The target was PG33, from Bacteroidales.

Target sequence: MKAEGDNPMVVNHVSDSCIGAPVYFFFTLNTARLTDVSQKLNLDELARVAKKYDLHVRVTGAADSSTGTSGINDSLSQSRANFIVSELKQRGIPAERITKISRGGIADHLPTEANRHTKVELF

Starting binder: MKEKMEEIIKKQKKFLKMFRNDPDFYPILKFMLRAMARHFKDQGATVEEVVELFQKLLPDLLKDISKEELEEIYKDV

A model of the two together, with the target as the first chain:
Amino acid sequence: MKAEGDNPMVVNHVSDSCIGAPVYFFFTLNTARLTDVSQKLNLDELARVAKKYDLHVRVTGAADSSTGTSGINDSLSQSRANFIVSELKQRGIPAERITKISRGGIADHLPTEANRHTKVELF
Amino acid sequence: MKEKMEEIIKKQKKFLKMFRNDPDFYPILKFMLRAMARHFKDQGATVEEVVELFQKLLPDLLKDISKEELEEIYKDV
């Protein structure tokens, strides 16, 4: 039996402080390739948490509006979201738990390469 | 092992710094520390090795996270 005063949220995983944090995955210009494969360790942890607590996963792809055309950026944002959705499915996340959104070109971040991302949220 | 862990931490540091002024920075940081700790633990790193490297390579980002909290993160994974 855990001692009284232990954080009961560790036992009730839905309210764990790590749940709900947005996690970003960054891509190289004009691709759906991660800038660095070490980002995949964050996919491993996202999938583990989502499966453990049966969470819904929202995946939002984006491109940098200061580079490329509107049409290219729409396609890039979709491809980047698709890549992350595929990686989550490979890690055992059911398709019915995943909501995919693509935003096209955005200008949310500086430096502008940070706009080339897919954001993952658990809820 | 140690050089590979350092490389991973430095790369994750780059991503963390993009969000250090984000209101969600602390949850993002804790999540990424857990992800790294789990990965390194699975590869056989000890709590001492992981905590030492986090403190060596992320000191400015860990101002509000104690050594004891880092050890708990490792042990919980």

Every structure and outcome here was computed, not measured, with changes in binding judged by how a model scored each predicted interface.

The first variant carried M32F in the binder's second helix, where methionine grazed the target's Asn42. It scored far below the starting design. No reliable pose emerged, possibly because a rigid ring could not fit where a flexible chain had.

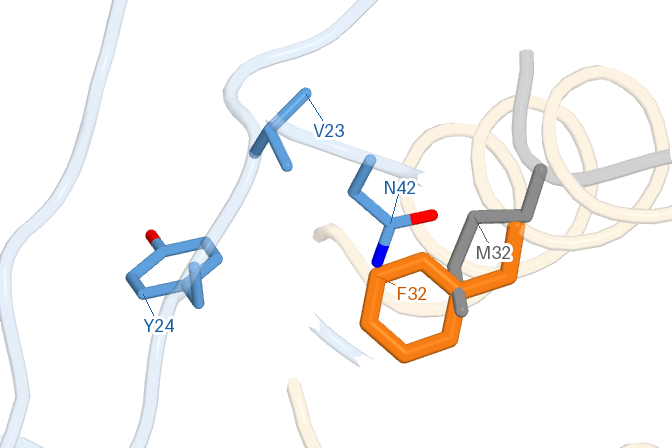
M32F beside the target's Val23, Tyr24 and Asn42, with the old side chain gray, the new one orange and target residues blue. The close-ups each come from a single predicted structure, whose polar contacts are dashed; the discussion ignores those that don't recur across predictions.

Y26L replaced a tyrosine in the same helix that had no lasting contact with the target. The variant scored level with the starting design and was not kept. Leucine likewise stayed clear of the interface.

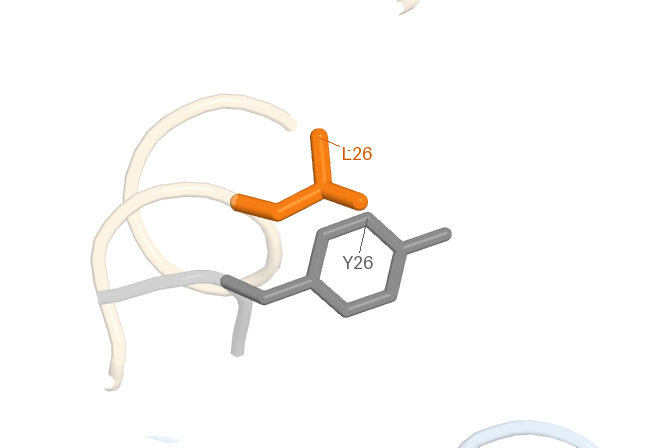
Y26L, with no target residue near enough to draw.

A35F enlarged an alanine nestled against the target's Leu41, Asn42 and Glu45. The score fell far below the running best, still the starting design. The model could not place the binder with confidence, which suggested too little room for a ring.

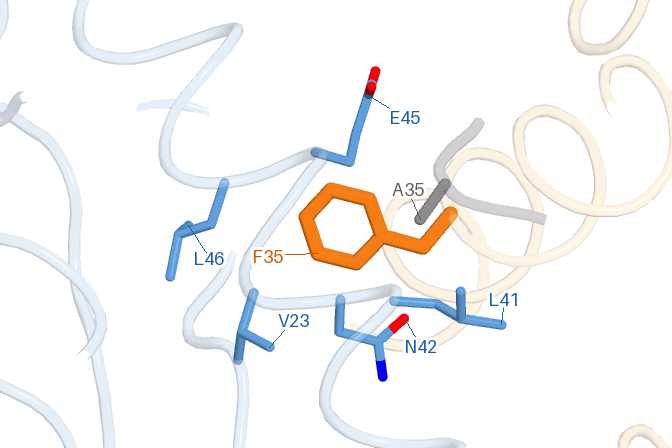
A35F among the target's Leu41, Asn42 and Glu45.

R38D reversed the charge of an arginine that formed a salt bridge with the target's Glu45 and lay against the like-charged Arg48. This variant scored far below the running best. Its pose was uncertain, but aspartate would be expected to turn attraction to Glu45 into repulsion.

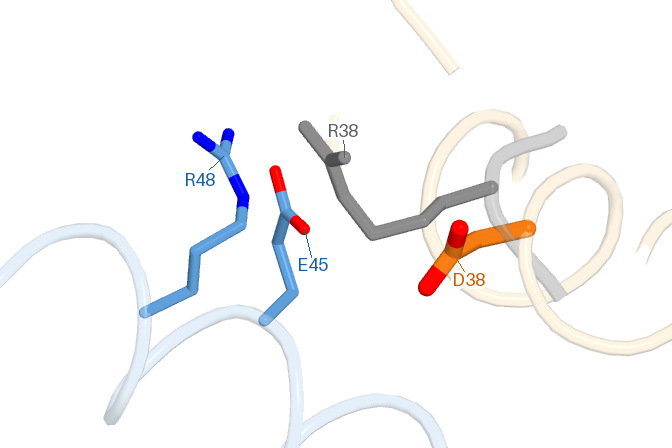
R38D near the target's Glu45 and Arg48.

F31S removed a ring that covered the target's Cys18, Val23, Glu45 and Leu46. The result was a score far below the running best. No dependable pose was found; serine was probably too small and polar for this largely hydrophobic patch.

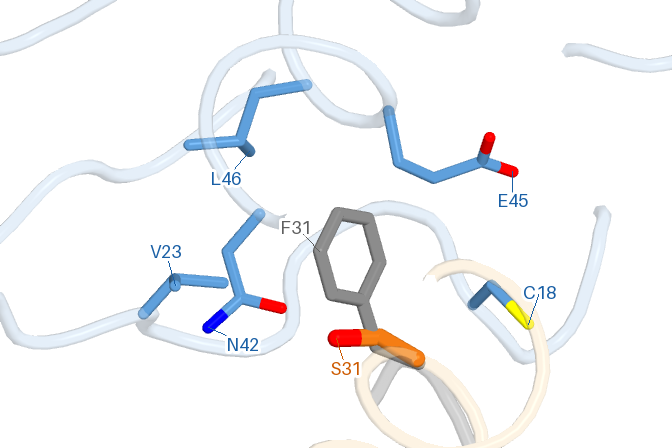
F31S, overlaid on the earlier design's pose, with the target's Cys18, Val23, Glu45 and Leu46.

The next variant combined K11H, F31N, M32Y and A35K. The binder's Lys11 had formed a salt bridge with the target's Asp36, while the other three residues faced the region around the target's Asn42. It scored far below the running best and had no convincing pose. No single substitution could be blamed, although three fell at positions already found sensitive.

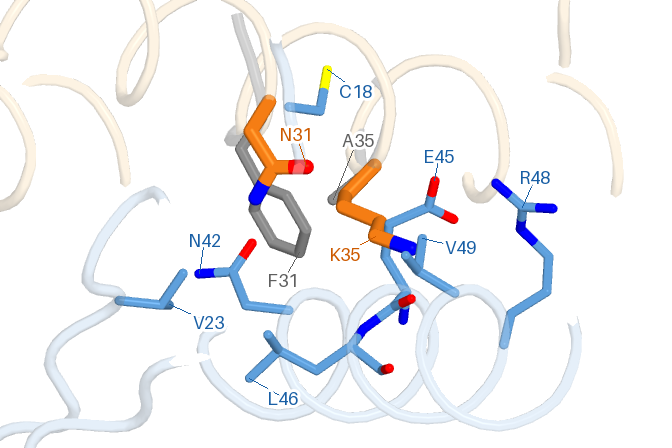
F31N and A35K, overlaid on the earlier design's pose, near the target's Val23, Asn42, Glu45 and Leu46.

F31Q put a flexible amide in place of the ring over the target's Cys18, Val23, Glu45 and Leu46. It scored far below the running best. Of that patch, glutamine held only Val23, and the binder's Gln12 lost its hydrogen bond to the target's Asn42. Length without hydrophobic bulk was apparently insufficient.

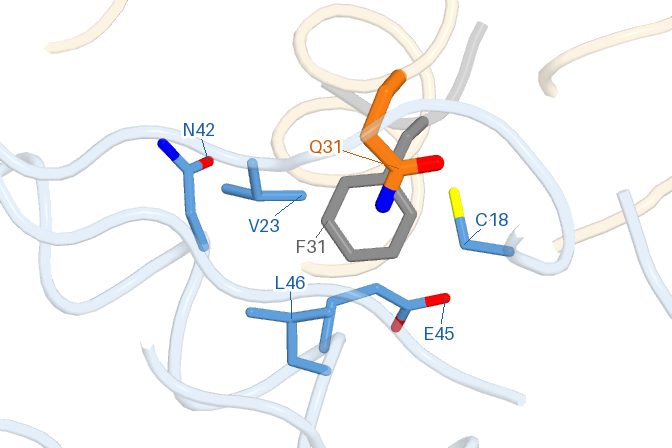
F31Q with the target's Cys18, Val23, Glu45 and Leu46.

In the first helix, M18K replaced a methionine resting on the target's Phe26 and Ala114. The score came in far below the running best. Lysine still reached Phe26 but lost Ala114, and its charge was probably unwelcome on this nonpolar surface.

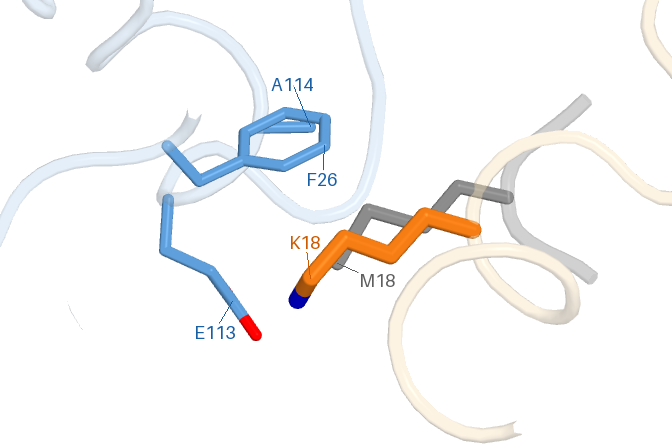
M18K beside the target's Phe26, Glu113 and Ala114.

F31H exchanged the phenyl ring on the target's Cys18, Val23, Glu45 and Leu46 for a polar ring. This scored below the running best, though by less than serine or glutamine had. Histidine preserved those contacts and added a hydrogen bond to the backbone of the target's Asn42. Its shape seemed to fit, but the new bond may not have repaid the cost of burying polar atoms.

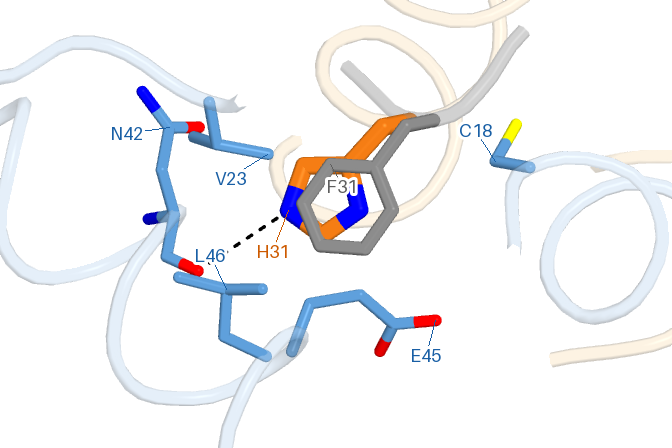
F31H with the target's Cys18, Val23, Asn42, Glu45 and Leu46.

F15S, M18L, D24S and K75R were introduced together. The binder's Phe15 had touched the target's Phe26 and Gln39, its Met18 had met Phe26 and Ala114, and its Asp24 had lain on Pro22; its Lys75 was away from the interface. The variant scored above the running best, and all four substitutions were carried forward.

The binder's Leu18 extended the methionine's contacts to the target's Pro111 and Glu113. The new serines at 15 and 24 retained the target's Phe26 and Pro22, respectively, and position 75 remained uninvolved. The binder's Lys11 lost its salt bridge. Broader packing by leucine was a plausible source of the gain, but no variant isolated it.

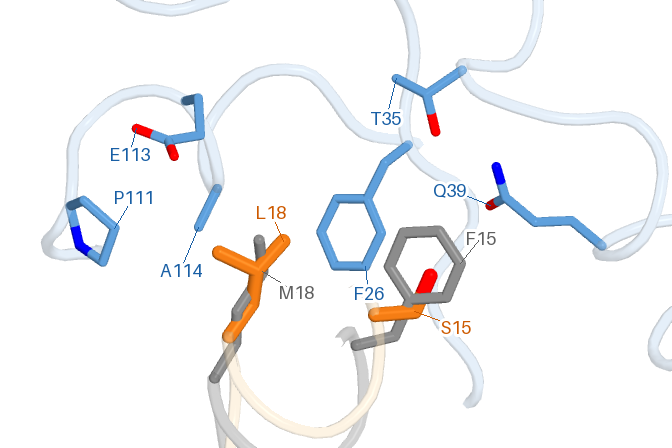
M18L and F15S near the target's Phe26, Gln39, Pro111, Glu113 and Ala114.

D60E lengthened an acidic side chain in the third helix that made no consistent target contact. Its score was about even with the new running best, and it was set aside. Glutamate found no partner on the target either.

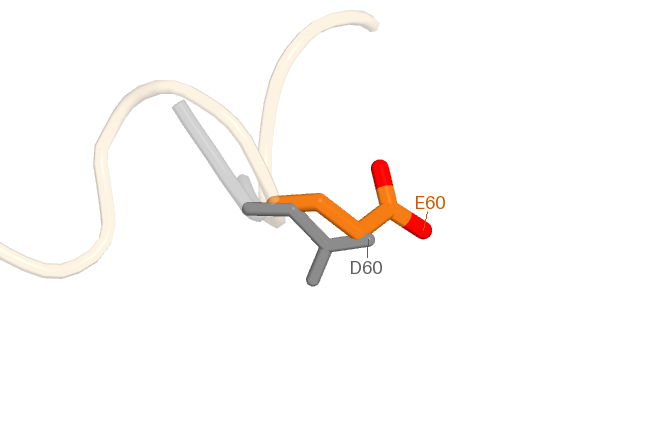
D60E, with no target residue within drawing range.

H39M replaced a histidine leaning on the target's Leu41. The variant scored below the running best. Methionine kept that contact and the binder's Lys11 regained its salt bridge, but the binder's Arg34 lost its bonds to the target's Asp16 and the backbone of the target's Ser15. These shifts did not clearly explain the decline.

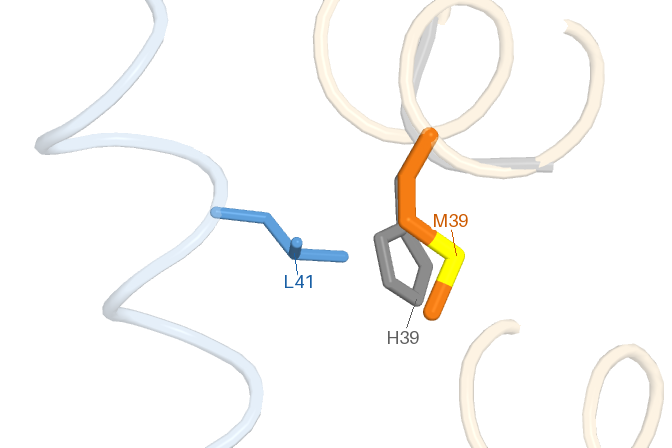
H39M next to the target's Leu41.

I8Q altered an isoleucine that, in the running best, only brushed the target's Ser38 and Leu41. The score dropped below the running best. Glutamine was equally peripheral, but the binder's Gln12 lost contact with the target's Ser38, and its Ala35 with Leu41. Isoleucine may have helped to seat the neighbouring residues.

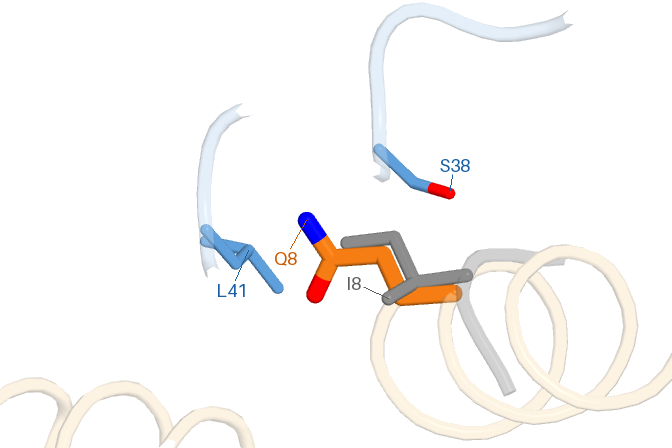
I8Q near the target's Ser38 and Leu41.

F31L substituted a branched aliphatic chain for the ring, which now touched the target's Cys18, Val23, Asn42, Glu45 and Leu46. It scored above the running best and took its place. Leucine kept all these contacts except Val23, while the binder's Lys11 and Arg34 shifted much as they had with H39M. Together with the polar replacements, this suggested that the patch favored hydrophobic bulk without requiring an aromatic ring.

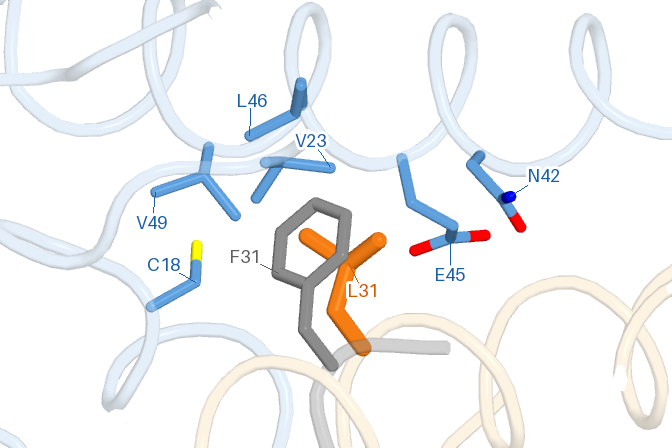
F31L with the target's Cys18, Val23, Asn42, Glu45 and Leu46.

R38E placed an acid where arginine paired with the target's Glu45 and lay against its Arg48. The variant scored far below the running best. Glutamate sat close to the like-charged Glu45 and formed no salt bridge with Arg48. As with aspartate, the lost pairing and added repulsion were the likely cause.

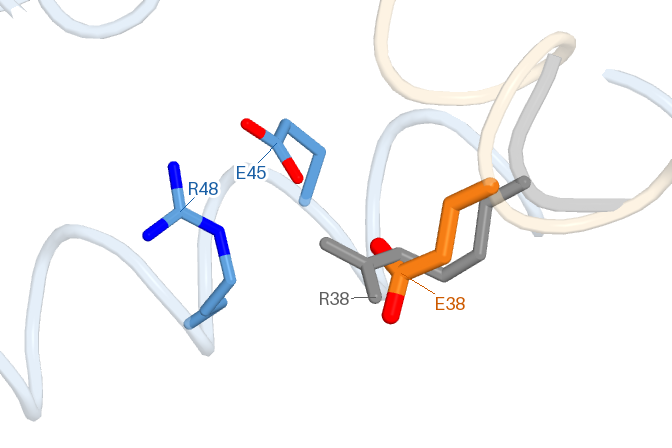
R38E near the target's Glu45 and Arg48.

F19A trimmed away a ring that lay on the target's Tyr24 and Phe26. It scored above the running best and was adopted. Alanine hardly reached either residue, but the binder's Asp22 settled against the target's Tyr24, its Leu31 gained Val23, and its Leu18 gained Glu113. The ring may have been keeping these neighbours from their closest fit.

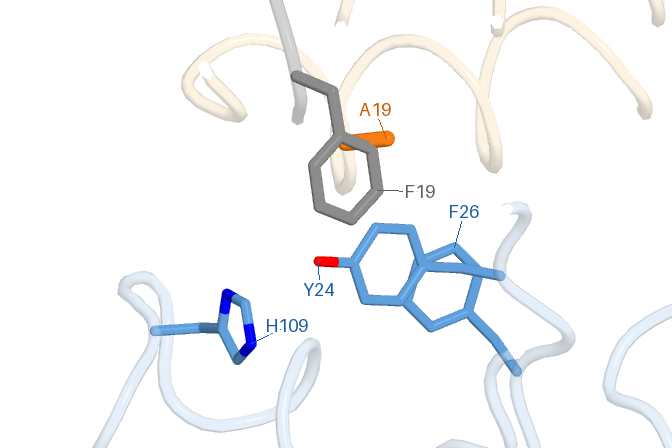
F19A beside the target's Tyr24, Phe26 and His109.

A35S added a hydroxyl to the alanine resting on the target's Leu41 and Glu45. The score roughly matched the running best, so alanine stayed. Serine kept both contacts and hydrogen-bonded to the target's Asn42. Set against the phenylalanine result, this implied that small size mattered more here than polarity.

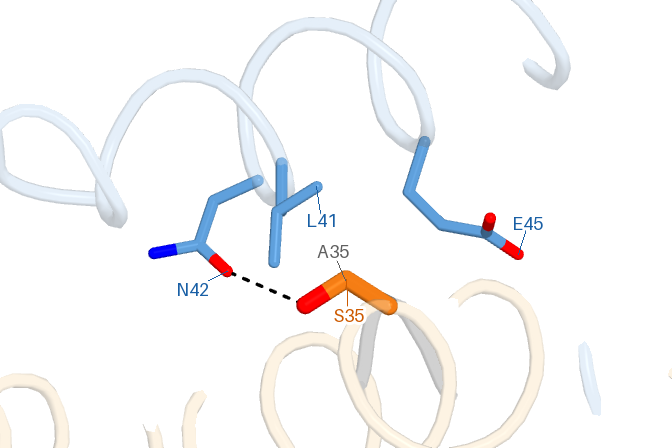
A35S among the target's Leu41, Asn42 and Glu45.

Another variant combined A19P, D22E, S24R and M32S. The binder's Ala19 had skimmed the target's Tyr24 and Phe26, its Asp22 had hydrogen-bonded to Tyr24, its Ser24 had touched Ala21, and its Met32 had rested on Asn42. This scored far below the running best.

The new arginine took over the hydrogen bond to the target's Tyr24, while proline, glutamate and serine made only glancing contacts. The binder's Leu18 lost the target's Pro111 and Ala114, and the binder's Ser15 left Phe26. Proline may have distorted the first helix, although its effect could not be separated from the others.

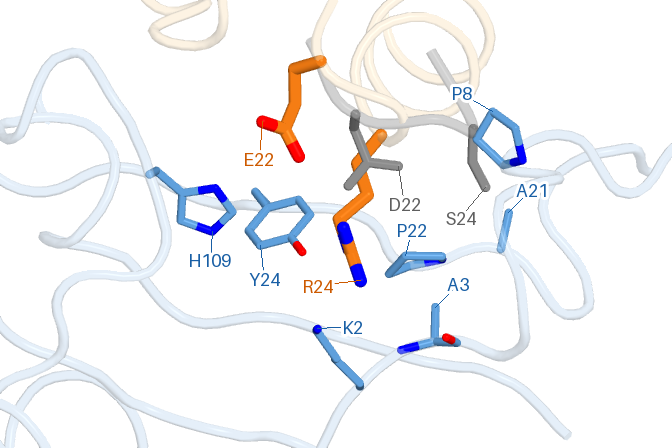
S24R and D22E near the target's Ala21, Pro22, Tyr24 and His109.

The best design overall carried F15S, M18L, F19A, D24S, F31L and K75R. It scored far above the starting design, with a confidently predicted interface.

Final binder: MKEKMEEIIKKQKKSLKLARNDPSFYPILKLMLRAMARHFKDQGATVEEVVELFQKLLPDLLKDISKEELEEIYRDV

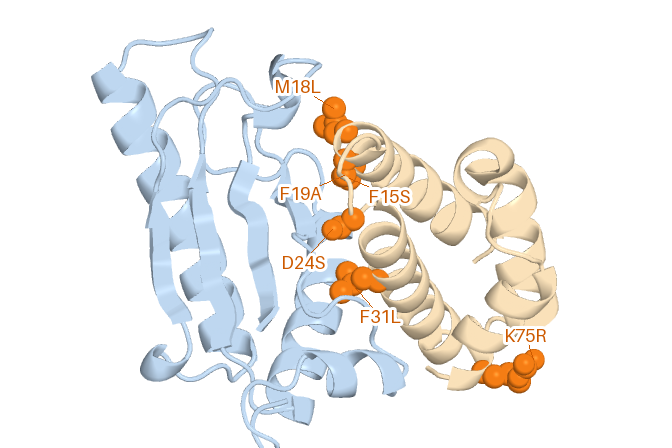
The final complex, with the target pale blue, the binder pale orange and the side chains changed from the start as orange spheres.

The predictions favored two hydrophobic anchors on the binder. Position 31 did best with leucine, covering the target's Cys18, Val23 and Leu46 alongside Asn42 and Glu45. Position 18 needed a nonpolar chain over the target's Phe26 and Ala114, where leucine also reached Pro111 and Glu113. Binder position 38 favored arginine over either acid, pairing with the target's Glu45, which the binder's Arg34 also engaged.

Around these anchors, the predictions favored a close fit over bulk: alanine or serine at binder position 35, and alanine at 19, apparently letting the binder's Asp22 meet the target's Tyr24. The binder's Ile8, Met32 and His39 each outscored the one replacement tested alone, whereas positions 26 and 60 tolerated theirs. The substitutions to avoid were polar residues at 31, lysine at 18, acids at 38 and large rings at 32 or 35. An added hydrogen bond did not by itself improve predicted binding.